A nanobody against an ATP synthase delta/epsilon domain

The target was a protein from Candidatus Levybacteria that contains the N-terminal domain of the ATP synthase F1 delta/epsilon subunit. The binding site lay across several strands and their neighbouring loops, a surface of mixed hydrophobic and charged side chains.

Target sequence: MKPKLNSRTISVVIKNKDGVVFEGDAKALTSINEKGIFDVLPLHENFVSVVRDFIRIHKANGTSQDIKIGEGVIKVIQNKVNVYVGFRA

The starting binder was a nanobody of 124 residues: QVKLEESGGGLVQAGGSLRLSCAASERLSDRAAVAWFRQAPGAEREFVAVIRWSIGLTYYADSVKGRFTISRDNAKVTVYLQMNNLKREDTAVYFCAVLVRSGSLTLAENYDYWGQGTQVTVSS

Predicted complex (target, then binder):
């Protein structure tokens, strides 16, 4: 039996200058860039973008976690999502 | 093939309210986003509001924020746009659209399926 690529979750790591802010699996990630609101679902095309204001993580258990940010960069390669951010008060 | 049917448009006095409905012909995937766009005469289609179906995440254009609310009814496979405190500049044909993939939520050219539109006219 040939296993299928995971179509249900993305693997998210969010870091700032001090280390890892978030690491885990998610159904989706949402943020905002110069084109407006965008999201990343599983099997997203490779993608690099600025992000600002917030990162919203939609967890597999149906809950969400909002992380306030200033600006950052997101890099998506298949189901791996890496974000480097700055925090603001 | 998803078919979308808008309803609820009409003539309303400034300051009034309307609720638009967008019914989908079949169950939407958990990846789907449903958005409202509007087009005034002689203008390009303008993003209004969007909801990502499965996760319920919503976003609004600045011009309608605080006045419009997008919501969904999973059982009826229907998305609603509650429009409060309507202004003359809200006059337009309102279109429902579905995006079946991730990415930018506010660009009309990214949307795969479109309804026929429903007219909203706000009089003074």
């Amino acid at each position: 039996m040939k296993p299928k690529l995971n179509s249900r979750t993305i693997s998210v790591v969010i870091k700032n200058k001090d280390g890892v802010v978030f690491e885990g699996d998610a159904k989706a990630l949402t943020s905002i860039n110069e084109k407006g609101i965008f999201d990343v679902l599983p099997l997203h095309e490779n993608f690099v973008s600025v992000v600002r204001d917030f990162i919203r993580i939609h967890k597999a258990n149906g809950t969400s976690q909002d992380i306030k940010i200033g600006e950052g960069v997101i890099k998506v390669i298949q189901n791996k999502v890496n974000v480097y951010v700055g925090f603001r008060a | 093939q998803v078919k979308l049917e808008e309803s609820g448009g009409g003539l309303v006095q400034a300051g009034g309210s309307l609720r638009l409905s967008c019914a989908a012909s079949e169950r939407l995937s958990d990846r789907a986003a449903v958005a409202w766009f509007r087009q005034a005469p002689g203008a390009e289609r303008e993003f209004v509001a969007v909801i990502r179906w499965s996760i319920g995440l919503t976003y609004y254009a600045d011009s309608v924020k605080g006045r419009f609310t997008i919501s969904r009814d999973n059982a009826k496979v229907t998305v609603y746009l509650q429009m409060n405190n309507l202004k003359r500049e809200d006059t337009a044909v309102y279109f429902c659209a579905v995006l079946v993939r991730s990415g930018s939520l506010t660009l009309a050219e990214n949307y795969d399926y479109w309804g026929q539109g429903t007219q909203v006219t706000v009089s003074s």

Numbering runs sequentially along each chain and follows no antibody scheme. All structures and all effects on binding were computed, not measured. Each trial applied one or more swaps to the working design, the best so far, and was compared with it. Swapped residues always belong to the binder.

1. The first swap was L57G, in CDR2, where the leucine rested against the target's R56 and H58. Predicted affinity fell, and the swap was dropped. The variant could not be placed reliably on the target. Glycine removes a hydrophobic side chain and loosens the backbone, and either effect could have unsettled the loop.

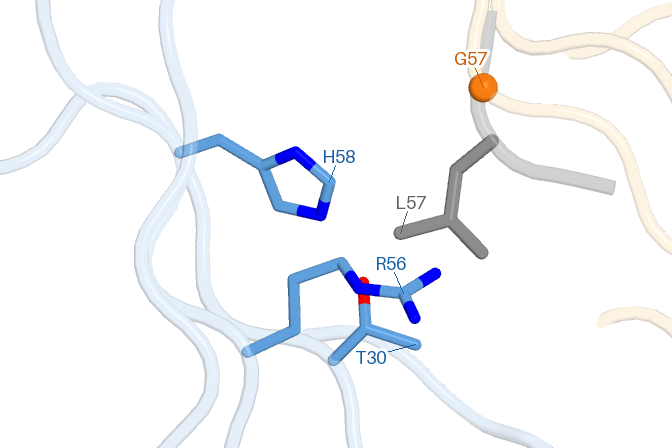
The L57G swap beside target T30, R56 and H58, with the old side chain in gray, the new residue in orange and target residues in blue. Each close-up shows one of several predicted models, with close polar atoms joined by dashes; the description keeps to bonds found in a majority of the models.

2. R52S and Y59L came together in CDR2. R52 formed a salt bridge with target D39 and leaned on L41, while Y59 lay against target T30 and I37 and hydrogen-bonded to R56. The pair underperformed badly in silico and was discarded. No dependable binding pose emerged. Serine cannot supply arginine's charge, nor leucine tyrosine's hydroxyl, so either loss might have been responsible.

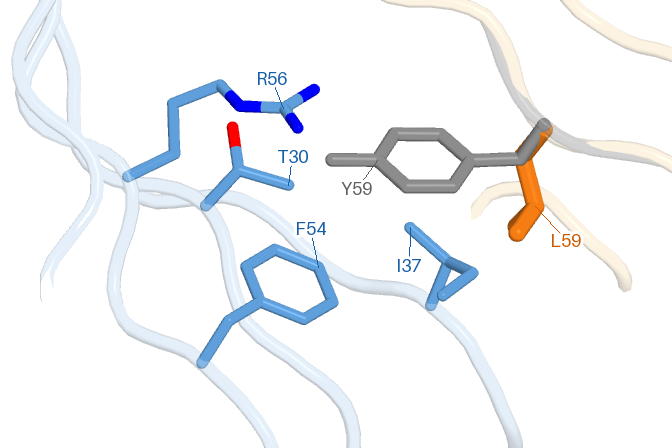
Y59L near target T30, I37, F54 and R56, with the variant overlaid on the earlier design's pose.

3. In CDR3, S102P was paired with L105V. S102 touched target V40 and L41; L105 covered I37 and D39 and bonded to I37 backbone to backbone. The variant was predicted to bind more weakly, so the starting design stayed. Its position on the target was uncertain. Proline constrains the backbone and valine has less reach than leucine, which may have spoiled the fit along the target strand.

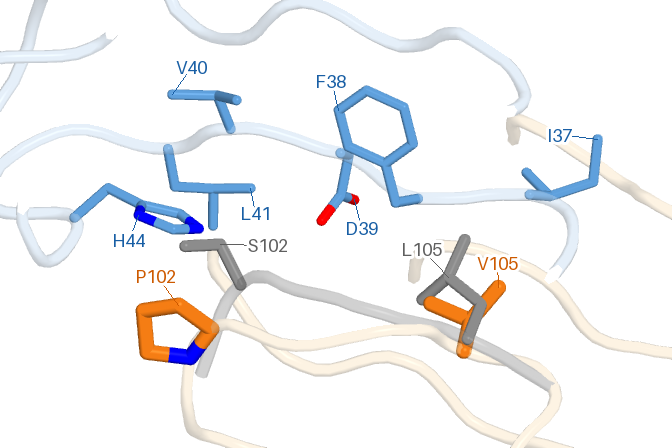
S102P and L105V beside target residues I37 to L41 and H44, with the variant overlaid on the earlier design's pose.

4. Further along CDR3 came T106A and A108P. T106 only grazed target K35, G36 and I37, and A108 had no lasting contact. Predicted affinity rose, and both swaps entered the working design. A106 still just brushed K35 and I37, and P108 stayed clear of the target. The contacts did not explain the gain, though proline may have stiffened the loop in a useful shape.

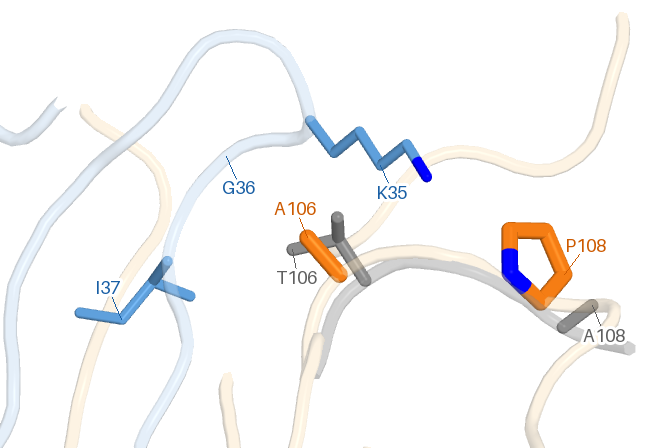
T106A and A108P near target K35, G36 and I37.

5. V100L and S104Q also lay in CDR3. V100 made no steady contact, and S104 skimmed target K35, I37 and F38. This pair outperformed the working design in silico and was carried forward. L100 remained off the interface, but Q104 hydrogen-bonded to target N33 and the backbone of K35 and G36, and settled against K35 and F38. Its longer reach and polar amide plausibly helped, although it was not tested apart from V100L.

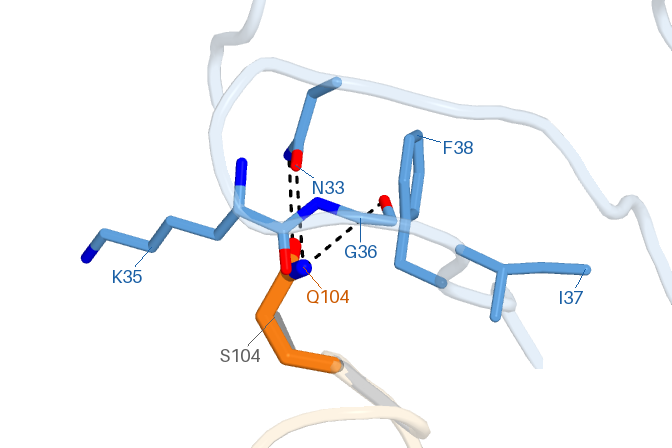
S104Q beside target N33, K35, G36, I37 and F38.

6. R52I and Q104L replaced the arginine paired with target D39 and the glutamine bonded to the loop around target N33. Predicted affinity fell sharply, and neither swap was kept. The model found no convincing pose. Both new side chains were purely hydrocarbon, so they probably left polar target groups without partners.

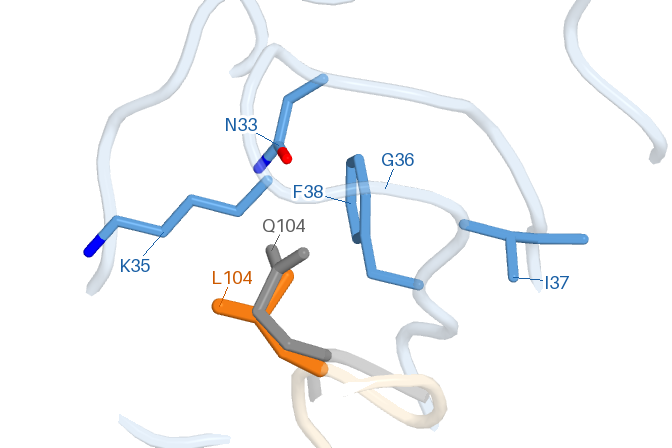
Q104L beside target N33, K35, G36, I37 and F38.

7. This trial combined S54R and I55Y in CDR2 with S102L in CDR3. S54 had no regular contact, I55 lightly touched target A28 and H58, and S102 sat against L41. The variant was predicted to bind far more weakly and was set aside. Y55 met target L41, and L102 met L41 and H44, but R54 came close to the like-charged target R8. The binder's G103 also lost a hydrogen bond to D39. Repulsion and a disturbed CDR3 may have outweighed the added packing.

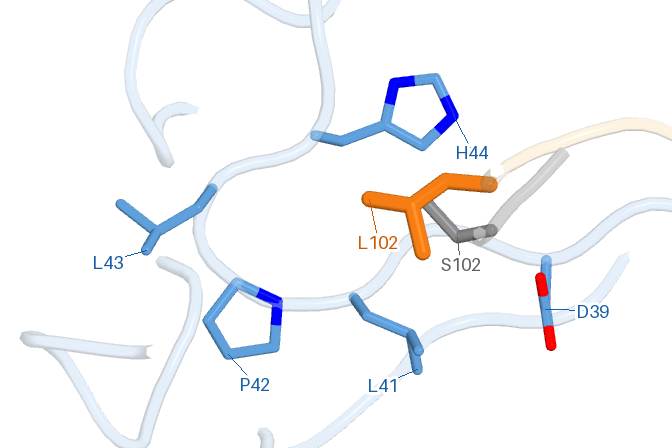
S102L among target D39, L41, P42, L43 and H44.

8. Y59S was tried with S102I. Y59 now hydrogen-bonded to target T30 and lay against T30, I37 and R56, while S102 touched L41. The pair underperformed in silico, leaving the working design unchanged. S59 retained only I37, whereas I102 reached V40, L41 and H44. Elsewhere, the binder's I55 met L41, and its K65 approached the similarly positive target R56. Extra hydrophobic contact apparently failed to offset the missing aromatic ring and the unfavorable charge pairing.

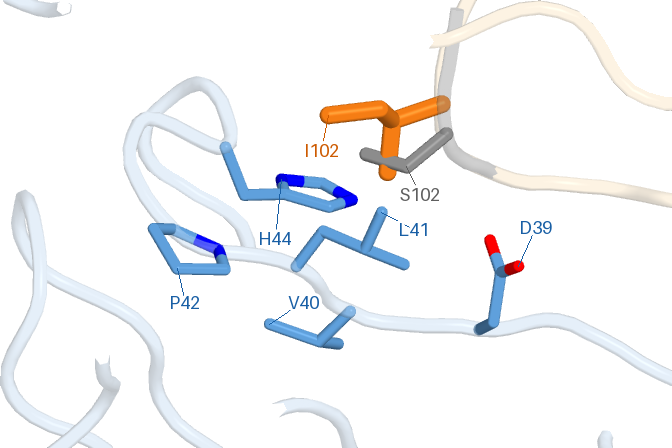
S102I among target D39, V40, L41, P42 and H44.

9. I55V removed a single carbon from a CDR2 residue that only brushed target A28 and H58. Predicted affinity rose, and the valine was adopted. V55 nestled against target K27, A28 and H58, and its backbone hydrogen-bonded to H58. The binder's S54 and T58 gained backbone hydrogen bonds with target K27 and R56 respectively, though Q104 lost its bond to G36. The smaller side chain seemed to let CDR2 sit closer in this design.

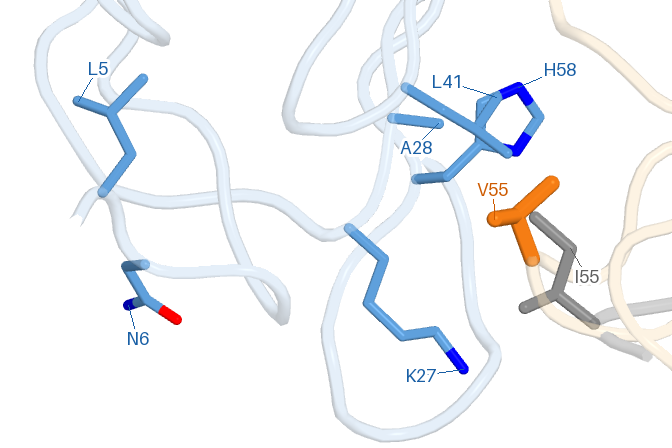
I55V near target K27, A28, L41 and H58.

10. R52W and L57I changed the partner of target D39 and L41, and the leucine resting on target H58. In silico the variant underperformed by a wide margin, and it was rejected. No trustworthy pose was obtained. Tryptophan offers bulk but no positive charge, so a lost salt bridge was again a likely cause, though isoleucine's different branching could have contributed.

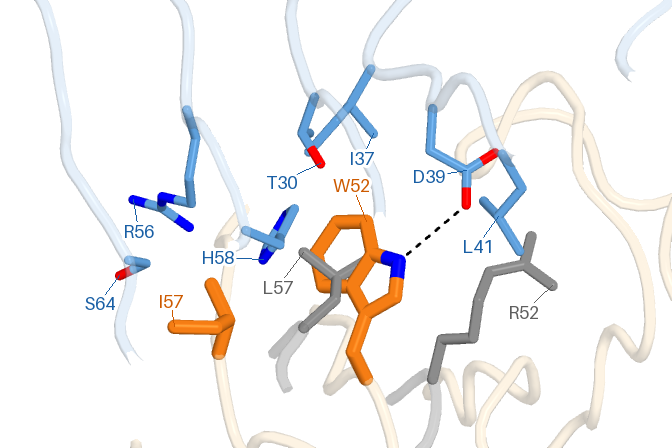
L57I and R52W near target D39, L41, R56 and H58.

11. S54G in CDR2 accompanied L107H in CDR3. The backbone of S54 bonded to target K27, and L107 lay against K35. Predicted affinity dropped steeply, so the working design stood. H107 hydrogen-bonded to the backbone of K35, but G54 lost steady contact, and neighbouring V55 let go of target H58. A more flexible CDR2 may have cost more than the new bond returned.

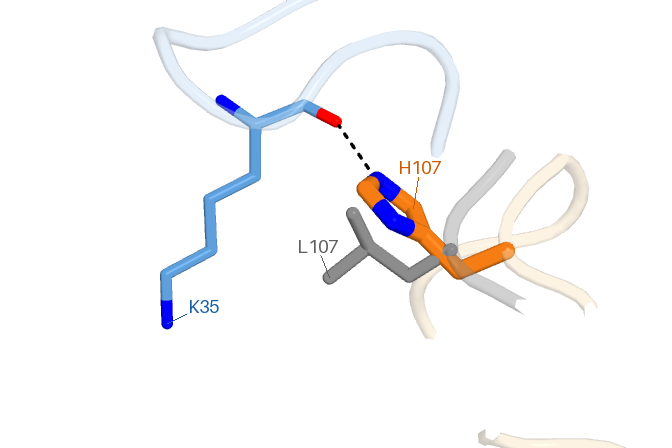
L107H beside target K35.

12. G56I and L57P altered adjacent CDR2 residues, of which G56 grazed target H58 and L57 pressed against it. The result was predicted to bind much more weakly and was not retained. Both new residues touched H58, and I56 also reached D39. The binder's Y59 regained target T30, and Q104 regained G36. However, S54 and V55 lost their backbone bonds to K27 and H58, and V55 left A28. Replacing a flexible glycine and adding a proline probably reshaped the turn.

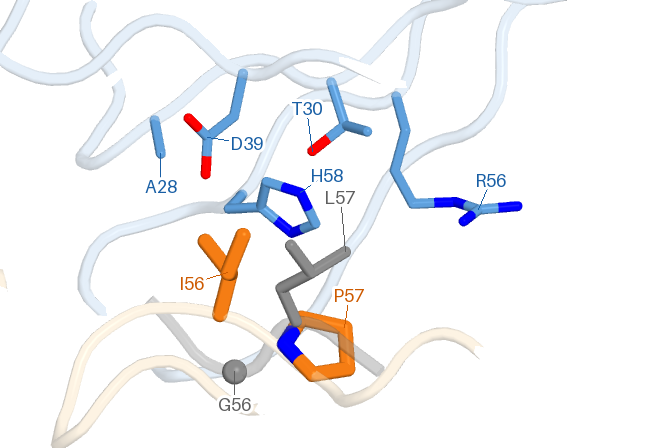
L57P and G56I near target A28, T30, D39, R56 and H58.

13. W53A, V55I and T58R all fell in CDR2. W53 had no stable contact, V55 sat on target K27, A28 and H58, and the backbone of T58 bonded to target R56. The trio outperformed in silico and became part of the working design. A53 stayed off the target, and the binder's R58 only skimmed R56. The restored I55 held A28 and H58 and kept the backbone bond, so that bond did not require valine. Over in CDR3, S102 gained a hydrogen bond to the backbone of L41. A subtle resettling of the loops was possible, but the contacts singled out no swap as the cause.

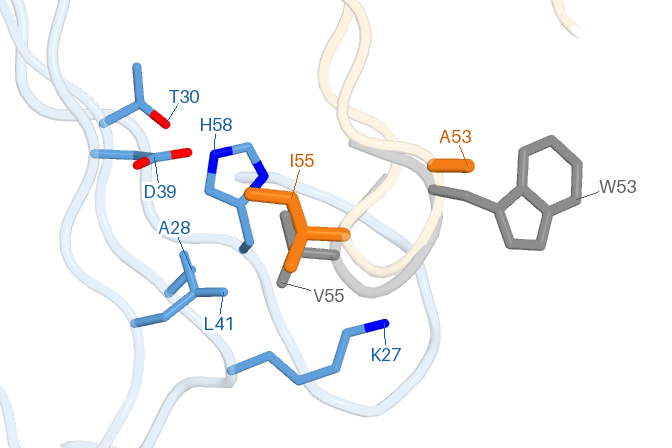
V55I and W53A near target K27, A28, L41 and H58.

14. G103F and Q104S changed the middle of CDR3. G103 hydrogen-bonded through its backbone to target D39, and Q104 bonded to N33 while lying against K35 and F38. Predicted affinity fell heavily, and both swaps were abandoned. F103 merely grazed F38, D39 and E45, and S104 made only faint contact. S102 traded its packing on D39 and V40 for hydrogen bonds to D39. The ring probably denied the backbone its close approach, while serine was too short to stand in for glutamine.

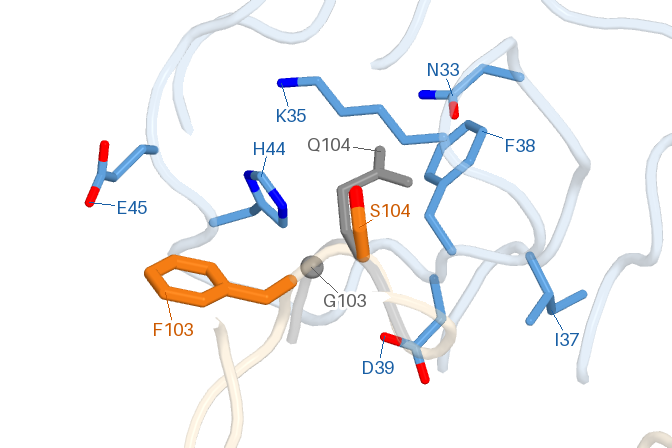
Q104S and G103F near target N33, K35, F38, D39 and E45.

15. L105H was tested alone. The leucine covered target I37, F38 and D39 and shared a backbone hydrogen bond with I37. The variant was predicted to bind far more weakly, and leucine stayed. H105 preserved those contacts and even added a hydrogen bond to D39, but S102 lost its packing on V40 and its bond to L41. The polar ring may have suited this partly hydrophobic patch poorly and shifted the loop.

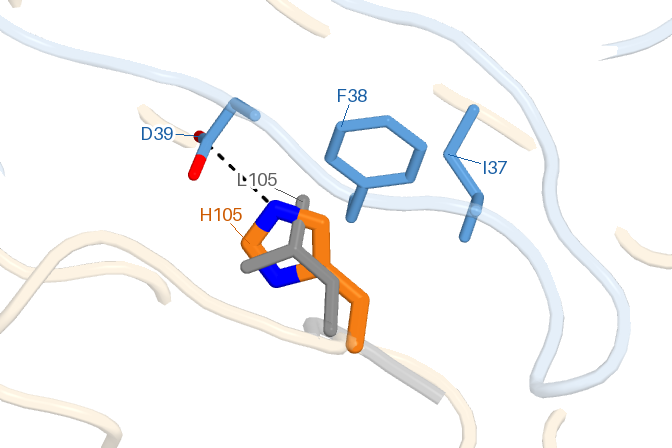
L105H against target I37, F38 and D39.

16. G103L and L105M replaced the glycine bonded to target D39 and the leucine spanning I37 to D39. The pair underperformed severely in silico and was not taken up. M105 reproduced leucine's contacts, but L103 lost glycine's backbone bonds and hardly touched F38 and D39. S102 again gave up its packing on D39 and V40, bonding instead to D39 and H44. The resemblance to trial 14 suggested that position 103 had no room for a large side chain.

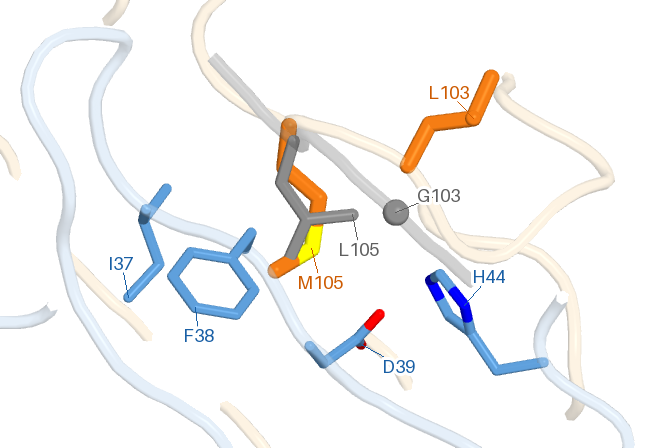
L105M and G103L near target I37, F38, D39 and H44.

The best design overall came from trial 13. It carried W53A, T58R, V100L, S104Q, T106A and A108P, with position 55 back at isoleucine. It was predicted to bind far more tightly than the start, and its interface was modelled with confidence.

Final sequence: QVKLEESGGGLVQAGGSLRLSCAASERLSDRAAVAWFRQAPGAEREFVAVIRASIGLRYYADSVKGRFTISRDNAKVTVYLQMNNLKREDTAVYFCAVLLRSGQLALPENYDYWGQGTQVTVSS

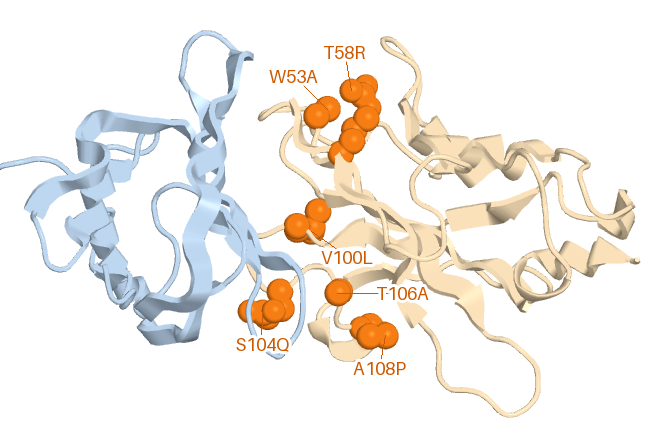
The whole final complex, with the target in pale blue, the binder in pale orange and side chains that differ from the start as orange spheres.

The predictions favored a binder that laid CDR3 closely along the target strand from I37 to L41. That meant a small polar S102, glycine at 103 for backbone bonding to D39, a long polar Q104 reaching N33, and hydrophobic L105 over I37 and F38, with L107 against K35. In CDR2, they favored a positive R52 opposite target D39, S54 with its backbone bonded to K27, a branched hydrophobic residue at 55 against A28 and H58, and leucine at 57 on H58. Aromatic Y59 covered target I37 and F54, and framework F47 also met I37.

The predictions disfavored variants that removed the charge at 52, added bulk at 102 or 103, made 105 polar, made the CDR2 turn much looser or stiffer, or brought positive charges near target R8 or R56. Most of those swaps came in combinations, so their individual effects remained uncertain. Even so, an added contact repeatedly failed to raise predicted affinity when existing backbone hydrogen bonds were lost with it.